# Nanobody mutations against D-fructose-6-phosphate amidotransferase

The target is D-fructose-6-phosphate amidotransferase from Pseudomonadota, possibly just one domain of it.

Target sequence: MAAYVIAEVNVTEPKSYEEYRKLVPATLEKHGGRFLVRGGAVETKEGGWAPARIVVLEFSSMAQARNWYHSPEYQQALAIRLKTADSKVIFVEGA

Starting nanobody, numbered sequentially along the chain: EVQLVESGGGLVQPGGSLRLSCAASDYLFRAFYIGWYRQAPGKGREFVAAIYRSGGTDYADSVKGRFTISRDNSKNTVYLQMNSLRAEDTAVYYCAALSGRSDPRLYWGQGTQVTVSS

Folding the sequences together gives this model.
Amino acid sequence: MAAYVIAEVNVTEPKSYEEYRKLVPATLEKHGGRFLVRGGAVETKEGGWAPARIVVLEFSSMAQARNWYHSPEYQQALAIRLKTADSKVIFVEGA
Amino acid sequence: EVQLVESGGGLVQPGGSLRLSCAASDYLFRAFYIGWYRQAPGKGREFVAAIYRSGGTDYADSVKGRFTISRDNSKNTVYLQMNSLRAEDTAVYYCAALSGRSDPRLYWGQGTQVTVSS
């Protein structure tokens, strides 16, 4: 089953956050992940939910998503995200 | 002063057990993430196990059910209990910590050798 990483991101330091964004694609490529959504425009429909930025990643399995998340190269990028944004991140198994 | 120091490595027979320790300075012990990685000869570092500040844990599939990560807050120490060891577990084991928001960096210890051999 595919796995999805879903993040709601509130960027607090935009210039430094850009450094994080530049590092992420190479980490995904190494672990077979890809962007499905990368900060695309958001349209609120119900519930008053108006997130500033949504990211959705796809992996072929939860194991690959975990390997990516815990990889040294992603963890170095994650350090930057933790300083430059407030985030909520979940991993979701696909259908 | 910011340090991670691993200990507890050694030579063990297949099926045996070892407990690794990662002693962390106060700053790093409060990290978002403390994890164990390992590196076999000629290979890159691979993830083994992690414990988050929240108490949550993650494991690589290859070690699930055999390894347990834990923490002792009174000693600023994270442990990796390794049971049912196999030859393929032979590697240098590294502790790593992802520091908090004020100075986010990935820190590494020096490594401790684990050898599983008859």
């Amino acid at each position: 089953m595919a796995a999805y990483v879903i993040a709601e991101v509130n960027v607090t330091e935009p210039k430094s956050y850009e450094e994080y964004r530049k590092l992420v694609p190479a980490t995904l490529e190494k672990h077979g992940g890809r962007f499905l959504v990368r900060g695309g425009a958001v349209e609120t429909k119900e519930g008053g939910w108006a997130p500033a930025r949504i990211v959705v990643l796809e992996f072929s399995s939860m194991a690959q998503a975990r390997n990516w998340y815990h990889s040294p190269e992603y963890q170095q990028a994650l350090a930057i995200r933790l300083k430059t944004a407030d985030s909520k991140v979940i991993f979701v198994e696909g259908a | 002063e910011v340090q991670l120091v691993e200990s507890g490595g050694g030579l063990v027979q297949p099926g045996g057990s070892l407990r690794l320790s990662c002693a962390a300075s106060d700053y790093l012990f409060r990290a978002f993430y403390i994890g164990w990685y390992r590196q076999a000869p000629g290979k890159g570092r691979e993830f083994v196990a992690a414990i988050y500040r929240s108490g949550g844990t993650d494991y690589a599939d290859s070690v699930k059910g055999r390894f347990t990560i834990s923490r002792d807050n009174s000693k600023n120490t994270v442990y990796l209990q390794m049971n049912s060891l196999r030859a393929e577990d032979t590697a240098v084991y590294y502790c790593a910590a992802l520091s908090g928001r004020s100075d986010p960096r990935l820190y590494w210890g020096q490594g401790t050798q684990v050898t599983v051999s008859s």

All structures and binding effects here come from computation, and none is an experimental finding.

## CDR3 and its neighbouring loops

The starting design is the current lead until a candidate improves on it. In its CDR3, L106 rests against target Q75. Does L106P weaken or strengthen the predicted grip?

It weakens it greatly, and the model finds no reliable placement for the binder. Proline shortens the side chain and constrains the backbone, either of which could disturb this contact.

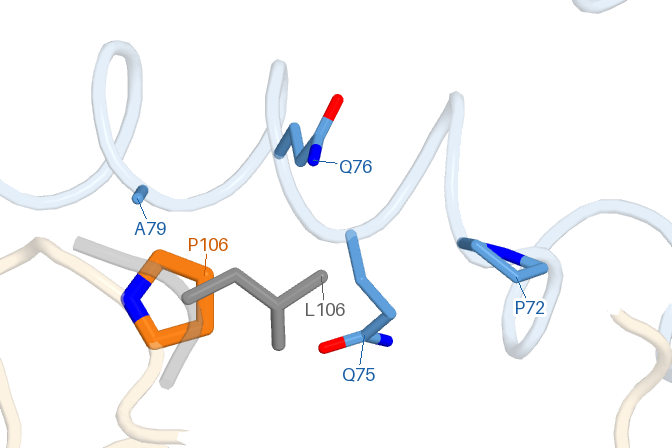
L106P near target P72, Q75, Q76 and A79, with the old side chain gray, the new one orange and target residues blue. Throughout, dashed lines are the polar contacts of just the one model drawn; only those that persist from model to model count as bonds in the text.

Binder I34 in CDR1 and G56 in CDR2 make no steady contact with the target. Is I34T+G56S tolerated without loss of affinity?

Yes, predicted affinity even improves, and this candidate becomes the current lead. Neither new residue steadily touches the target, so contacts do not explain the gain, and neither mutation can be credited alone.

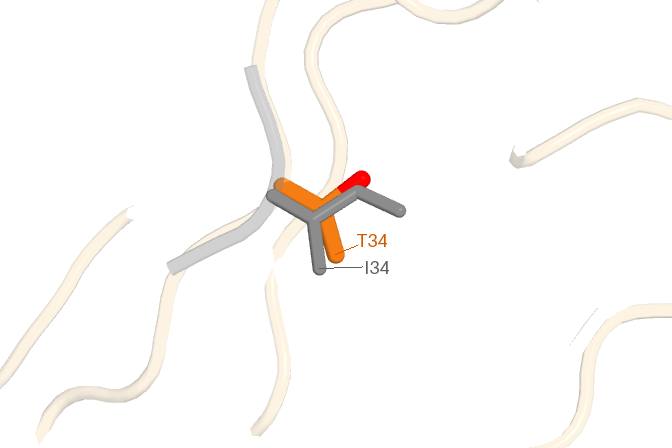
I34T, with no target residue close enough to be drawn.

Binder A50 in CDR2 just grazes target H70. Is A50S likely to improve, impair or maintain binding?

It is predicted to impair it severely, leaving the docking uncertain. The added hydroxyl may crowd H70, or be shielded from water without finding a hydrogen-bond partner.

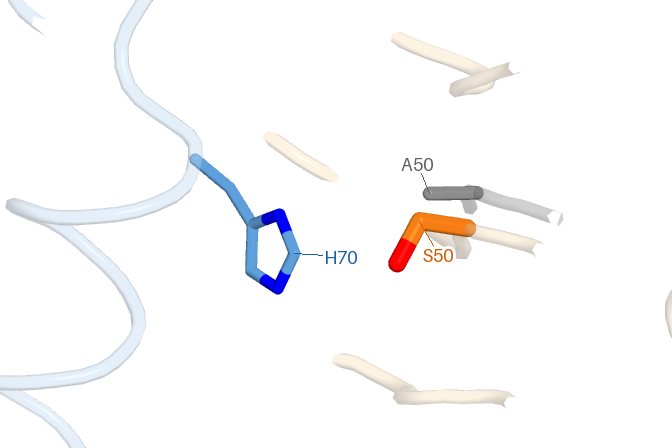
A50S beside target H70.

In the current lead, binder L106 lies against both Q75 and Q76 of the target. Would L106Y be worth making?

Probably not: predicted binding falls sharply, and no convincing complex emerges. Tyrosine's long, rigid, polar-tipped side chain may fit poorly where leucine meets the two glutamines.

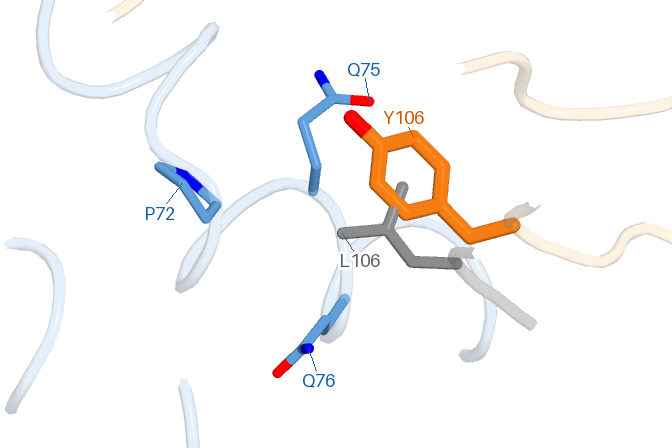
L106Y near target P72, Q75 and Q76.

In CDR3, L98 nestles among target L78, A79 and L82, while R105 only brushes A79. Does L98K+R105W loosen or tighten the binder's hold?

The modelled hold is far looser, with no dependable binding position. Placing a charged lysine on a hydrophobic patch is a plausible cause, though the bulky tryptophan could also contribute.

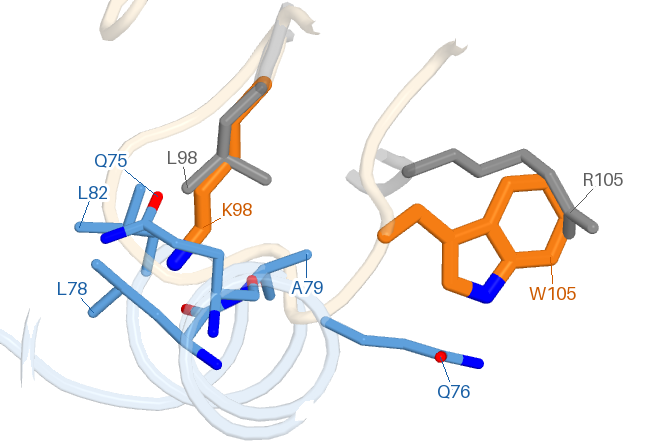
L98K+R105W laid onto the earlier design's pose, near target Q75, L78, A79 and L82.

## Around the target's H70 and L82

Binder Y33 in CDR1 hydrogen-bonds to target H70 and leans against H70 and Q75. Can Y33F be made without losing affinity?

No, a large loss is predicted, and the binder's placement becomes unclear. Phenylalanine keeps the ring but lacks the hydroxyl, which suggests that a polar link to the target matters here.

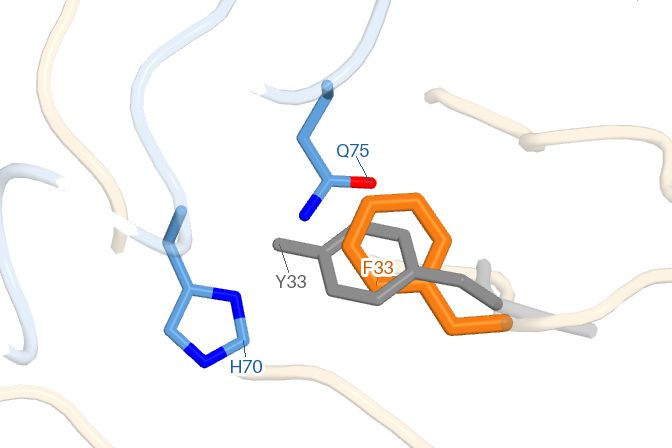
Y33F beside target H70 and Q75.

Binder D58 in CDR2 also touches target H70 and hydrogen-bonds to it. What should D58Q do to binding?

It is expected to impair it badly; the model cannot settle on a complex. Glutamine can form hydrogen bonds, but it is longer and uncharged. A short acid probably suits H70 and the nearby positive R66 of the target better.

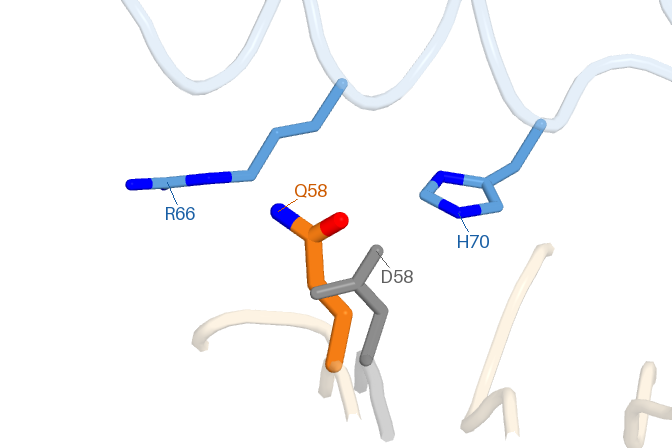
D58Q near target R66 and H70.

Binder F32 in CDR1 covers target L78 and L82. Is there a case for F32V?

Probably not, since computed binding drops steeply and no trustworthy arrangement is found. Valine is hydrophobic too, but likely too short to cover these leucines.

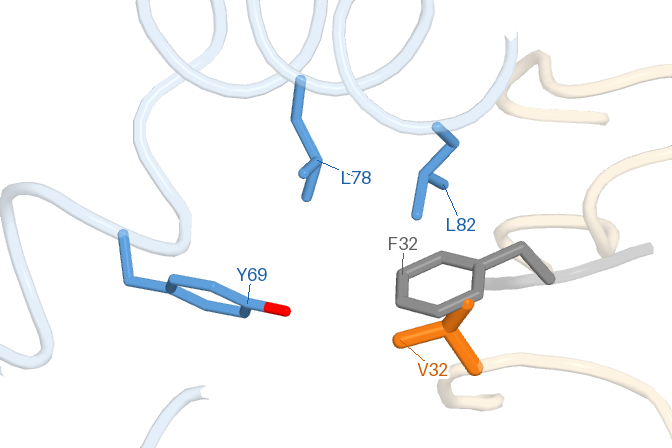
F32V near target Y69, L78 and L82.

Binder R101 in CDR3 forms a salt bridge with target D86 and hydrogen-bonds to the backbone of L82 and A85, while binder L106 meets Q75 and Q76. Does R101K+L106F strengthen or weaken the grip?

The predicted grip weakens. K101 keeps the salt bridge but loses the backbone bonds, and F106 still touches both glutamines, so a ring can be accommodated there. The lost bonds may explain the decline, but neither mutation is tested alone.

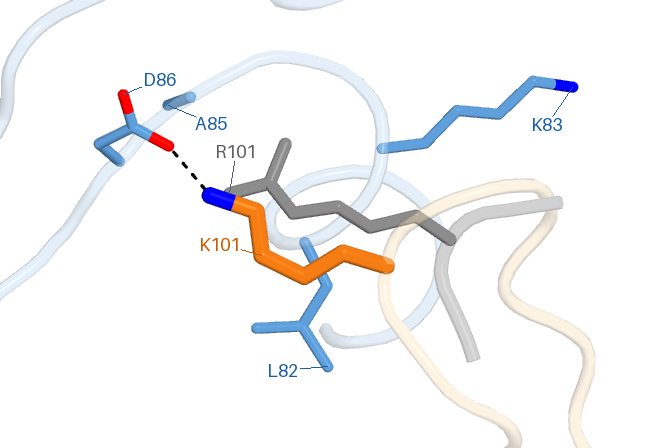
R101K near target L82, K83, A85 and D86.

Binder L98 sits on the patch formed by target L78, A79 and L82. Is L98D tolerated?

No, predicted affinity suffers heavily, and the docking is unresolved. Burying a carboxylate among nonpolar side chains is costly. Together with the lysine candidate, this suggests that the patch disfavors charge of either sign.

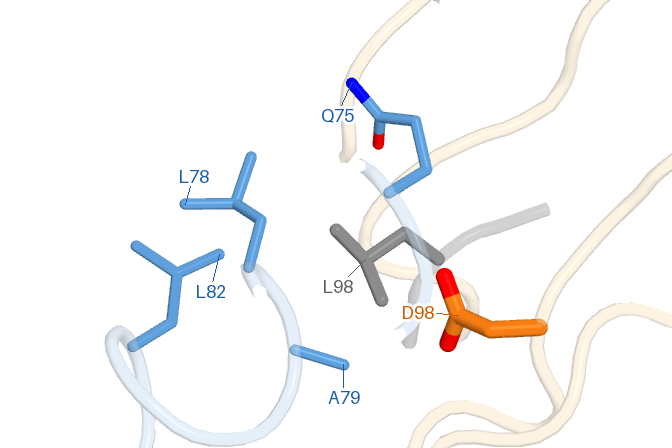
L98D near target Q75, L78, A79 and L82.

In the current lead, Y52 of CDR2 rests against target Y69. Will Y52F improve, impair or maintain binding?

It is predicted to improve it, and this candidate becomes the current lead. F52 touches both Y69 and H70, although binder Y37 loses its packing against H70. Shedding the hydroxyl may let the ring settle more comfortably beside these target rings.

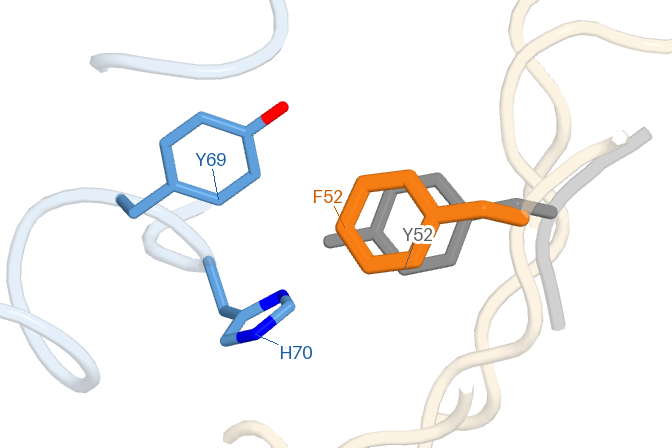
Y52F beside target Y69 and H70.

## CDR1 and CDR3 along the helical face

Binder Y33 now contacts target Y69, H70 and Q75, still hydrogen-bonding to H70, and P104 in CDR3 touches target K83. Is Y33F+P104L worth trying?

Probably not: binding is predicted to fall a long way, with no clear bound arrangement. Y33F was already damaging alone in an earlier lead, so the missing hydroxyl may be enough to explain this. The share due to leucine is unknown.

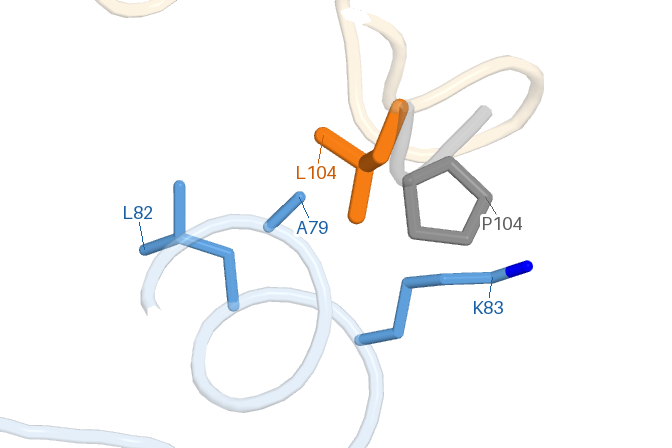
P104L near target A79, L82 and K83.

Starting from those same contacts of binder Y33 and P104, does Y33H+P104M weaken or strengthen the grip?

Neither: the predicted grip is essentially unchanged, and the current lead stays. H33 touches and hydrogen-bonds to target Q75, while M104 reaches L82 and K83. Binder F32 gains contact with L78 and Y37 with H70, but L106 loses Q76. A bond to Q75 may substitute for the one to H70, though the two mutations could also offset each other.

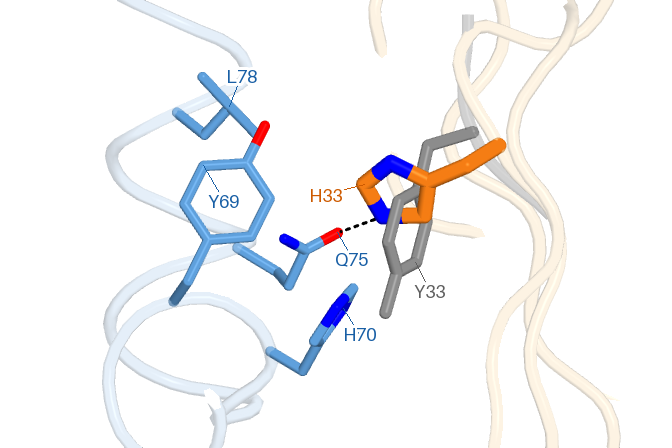
Y33H near target Y69, H70, Q75 and L78.

Binder P104 lies against target K83, and its neighbour R105 skims A79. Does affinity survive P104H+R105V?

No, the computed loss is large, and the binder has no well-defined position. Histidine may fit this spot less well than proline or methionine, or valine may alter the loop's shape. The paired change cannot separate these possibilities.

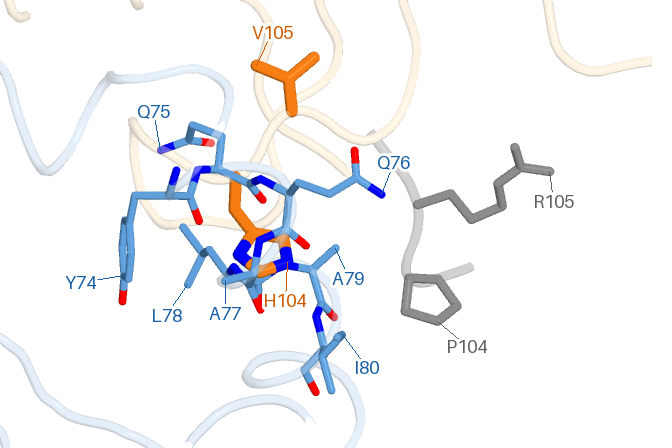
P104H+R105V laid onto the earlier design's pose, beside the target stretch from Y74 to I80.

Binder Y33 holds its hydrogen bond to target H70, and R101 its salt bridge to D86. How is Y33F+R101L likely to affect binding?

It impairs predicted binding. F33 touches only Q75, and L101 makes no steady contact. Elsewhere, binder D103 gains a salt bridge with K83, P104 meets A79 and Y37 meets H70. These additions apparently fail to make up for the lost polar links.

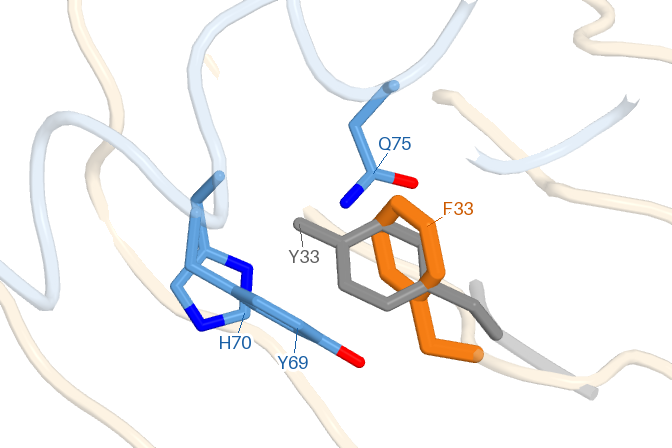
Y33F near target Y69, H70 and Q75.

In the current lead, binder F32 rests on target L82, and R101 pairs with D86. Would F32V+R101L pay off?

Probably not, as a steep decline is predicted. V32 hardly reaches L82, and L101 has no lasting partner. Given the earlier result for F32V alone, lost hydrophobic coverage is likely a major cause.

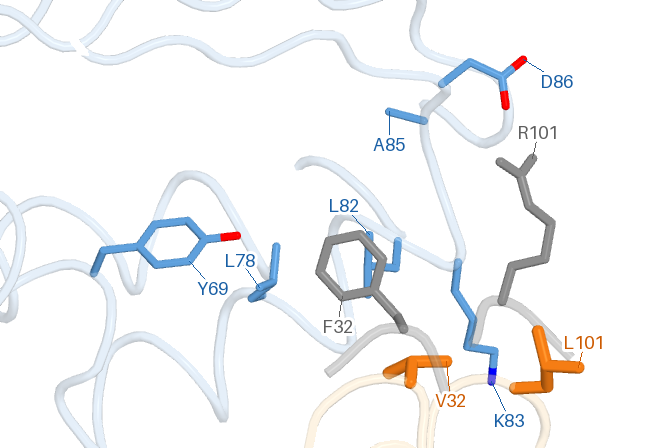
F32V+R101L near target L78, L82, K83 and D86.

Binder G100 in CDR3 has no steady target contact. Does G100A make the hold firmer or looser?

Neither, according to the prediction, so it is not carried forward. A100 also stays clear of the target. Binder Y37 gains contact with H70 and P104 with A79, while L106 loses Q76. The loop seems to absorb a methyl group with little net effect.

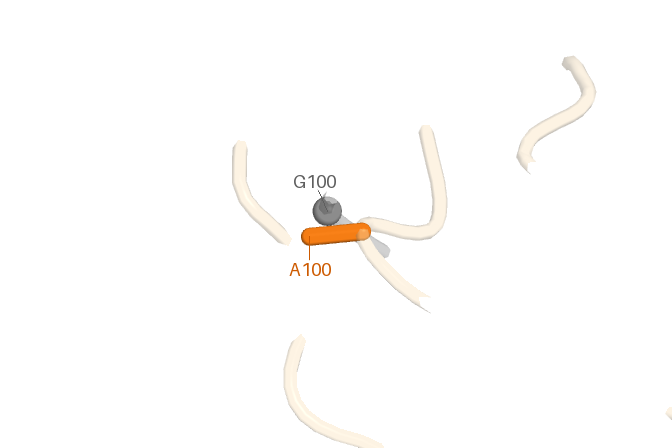
G100A, with no target residue near enough to be drawn.

With binder F32 on target L82 and R101 bridging to D86, is F32G+R101I tolerated without loss of affinity?

No, predicted affinity is much lower, and neither new residue keeps a steady contact. Removing the side chain at 32 presumably uncovers L82, consistent with the valine candidates, although the change at 101 may add to the loss.

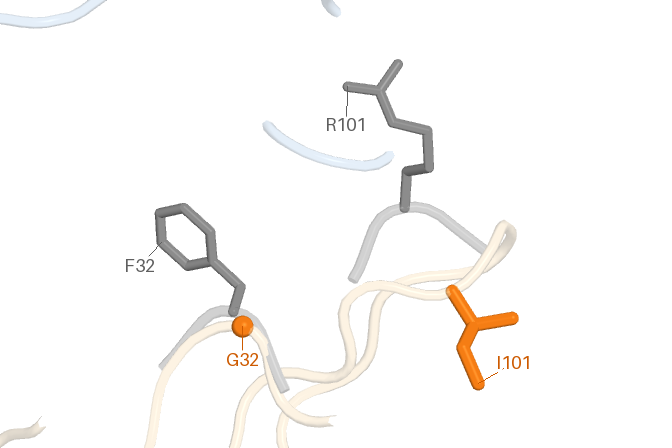
F32G+R101I, with the old binder laid onto the new pose and no target residue close enough to be drawn.

Binder Y33 lies against target Y69, H70 and Q75 and hydrogen-bonds to H70. Is Y33T likely to improve, impair or maintain binding?

It is predicted to improve it greatly, and this candidate becomes the current lead. T33 hydrogen-bonds to Q75. Binder Y37 and A50 now sit against H70 and F32 reaches L78, while R101 loses its salt bridge to D86. Threonine may keep the polar link that phenylalanine lacks while leaving its neighbours room to close in.

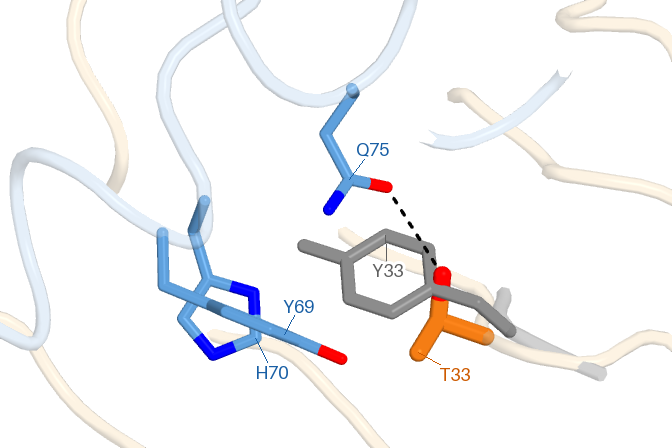
Y33T near target Y69, H70 and Q75.

## The whole interface

The best design carries Y33T+I34T+Y52F+G56S. Its predicted binding is far better than the starting nanobody's, and its interface is modelled with confidence.

Final sequence: EVQLVESGGGLVQPGGSLRLSCAASDYLFRAFTTGWYRQAPGKGREFVAAIFRSGSTDYADSVKGRFTISRDNSKNTVYLQMNSLRAEDTAVYYCAALSGRSDPRLYWGQGTQVTVSS

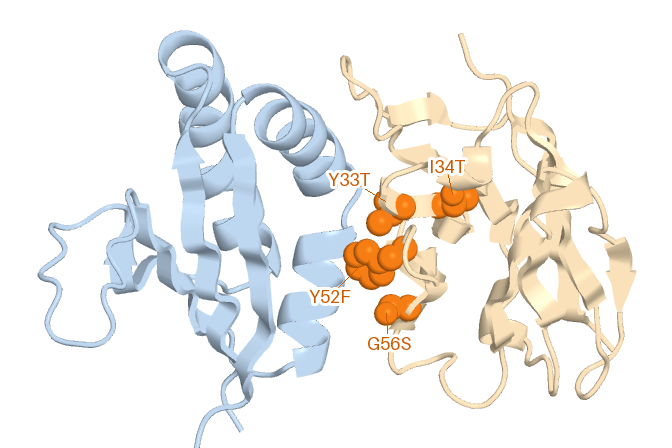
The final complex, with the target pale blue, the binder pale orange and side chains that differ from the start as orange spheres.

On this helical face, the predictions favor enclosing target H70 with binder Y37, F47, A50, F52 and D58. Position 50 does better with alanine than serine, and 52 with phenylalanine than tyrosine. Position 58 suits a short acid, which in the final model hydrogen-bonds to H70 and forms a salt bridge with R66. At 33, a small polar residue bonding to target Q75 fares best, while every candidate with phenylalanine there loses ground.

The target's L78, A79 and L82 call for sizeable hydrophobic partners, supplied by F32 and L98, so avoid shrinking the first or charging the second. Leucine is favored at 106, against Q75 and Q76, with proline and tyrosine strongly disfavored. Binder W108 covers P72, P104 lies against A79, L82 and K83, and D103 pairs with K83. The salt bridge from R101 to D86 appears dispensable, although no candidate that replaces R101 improves predicted binding.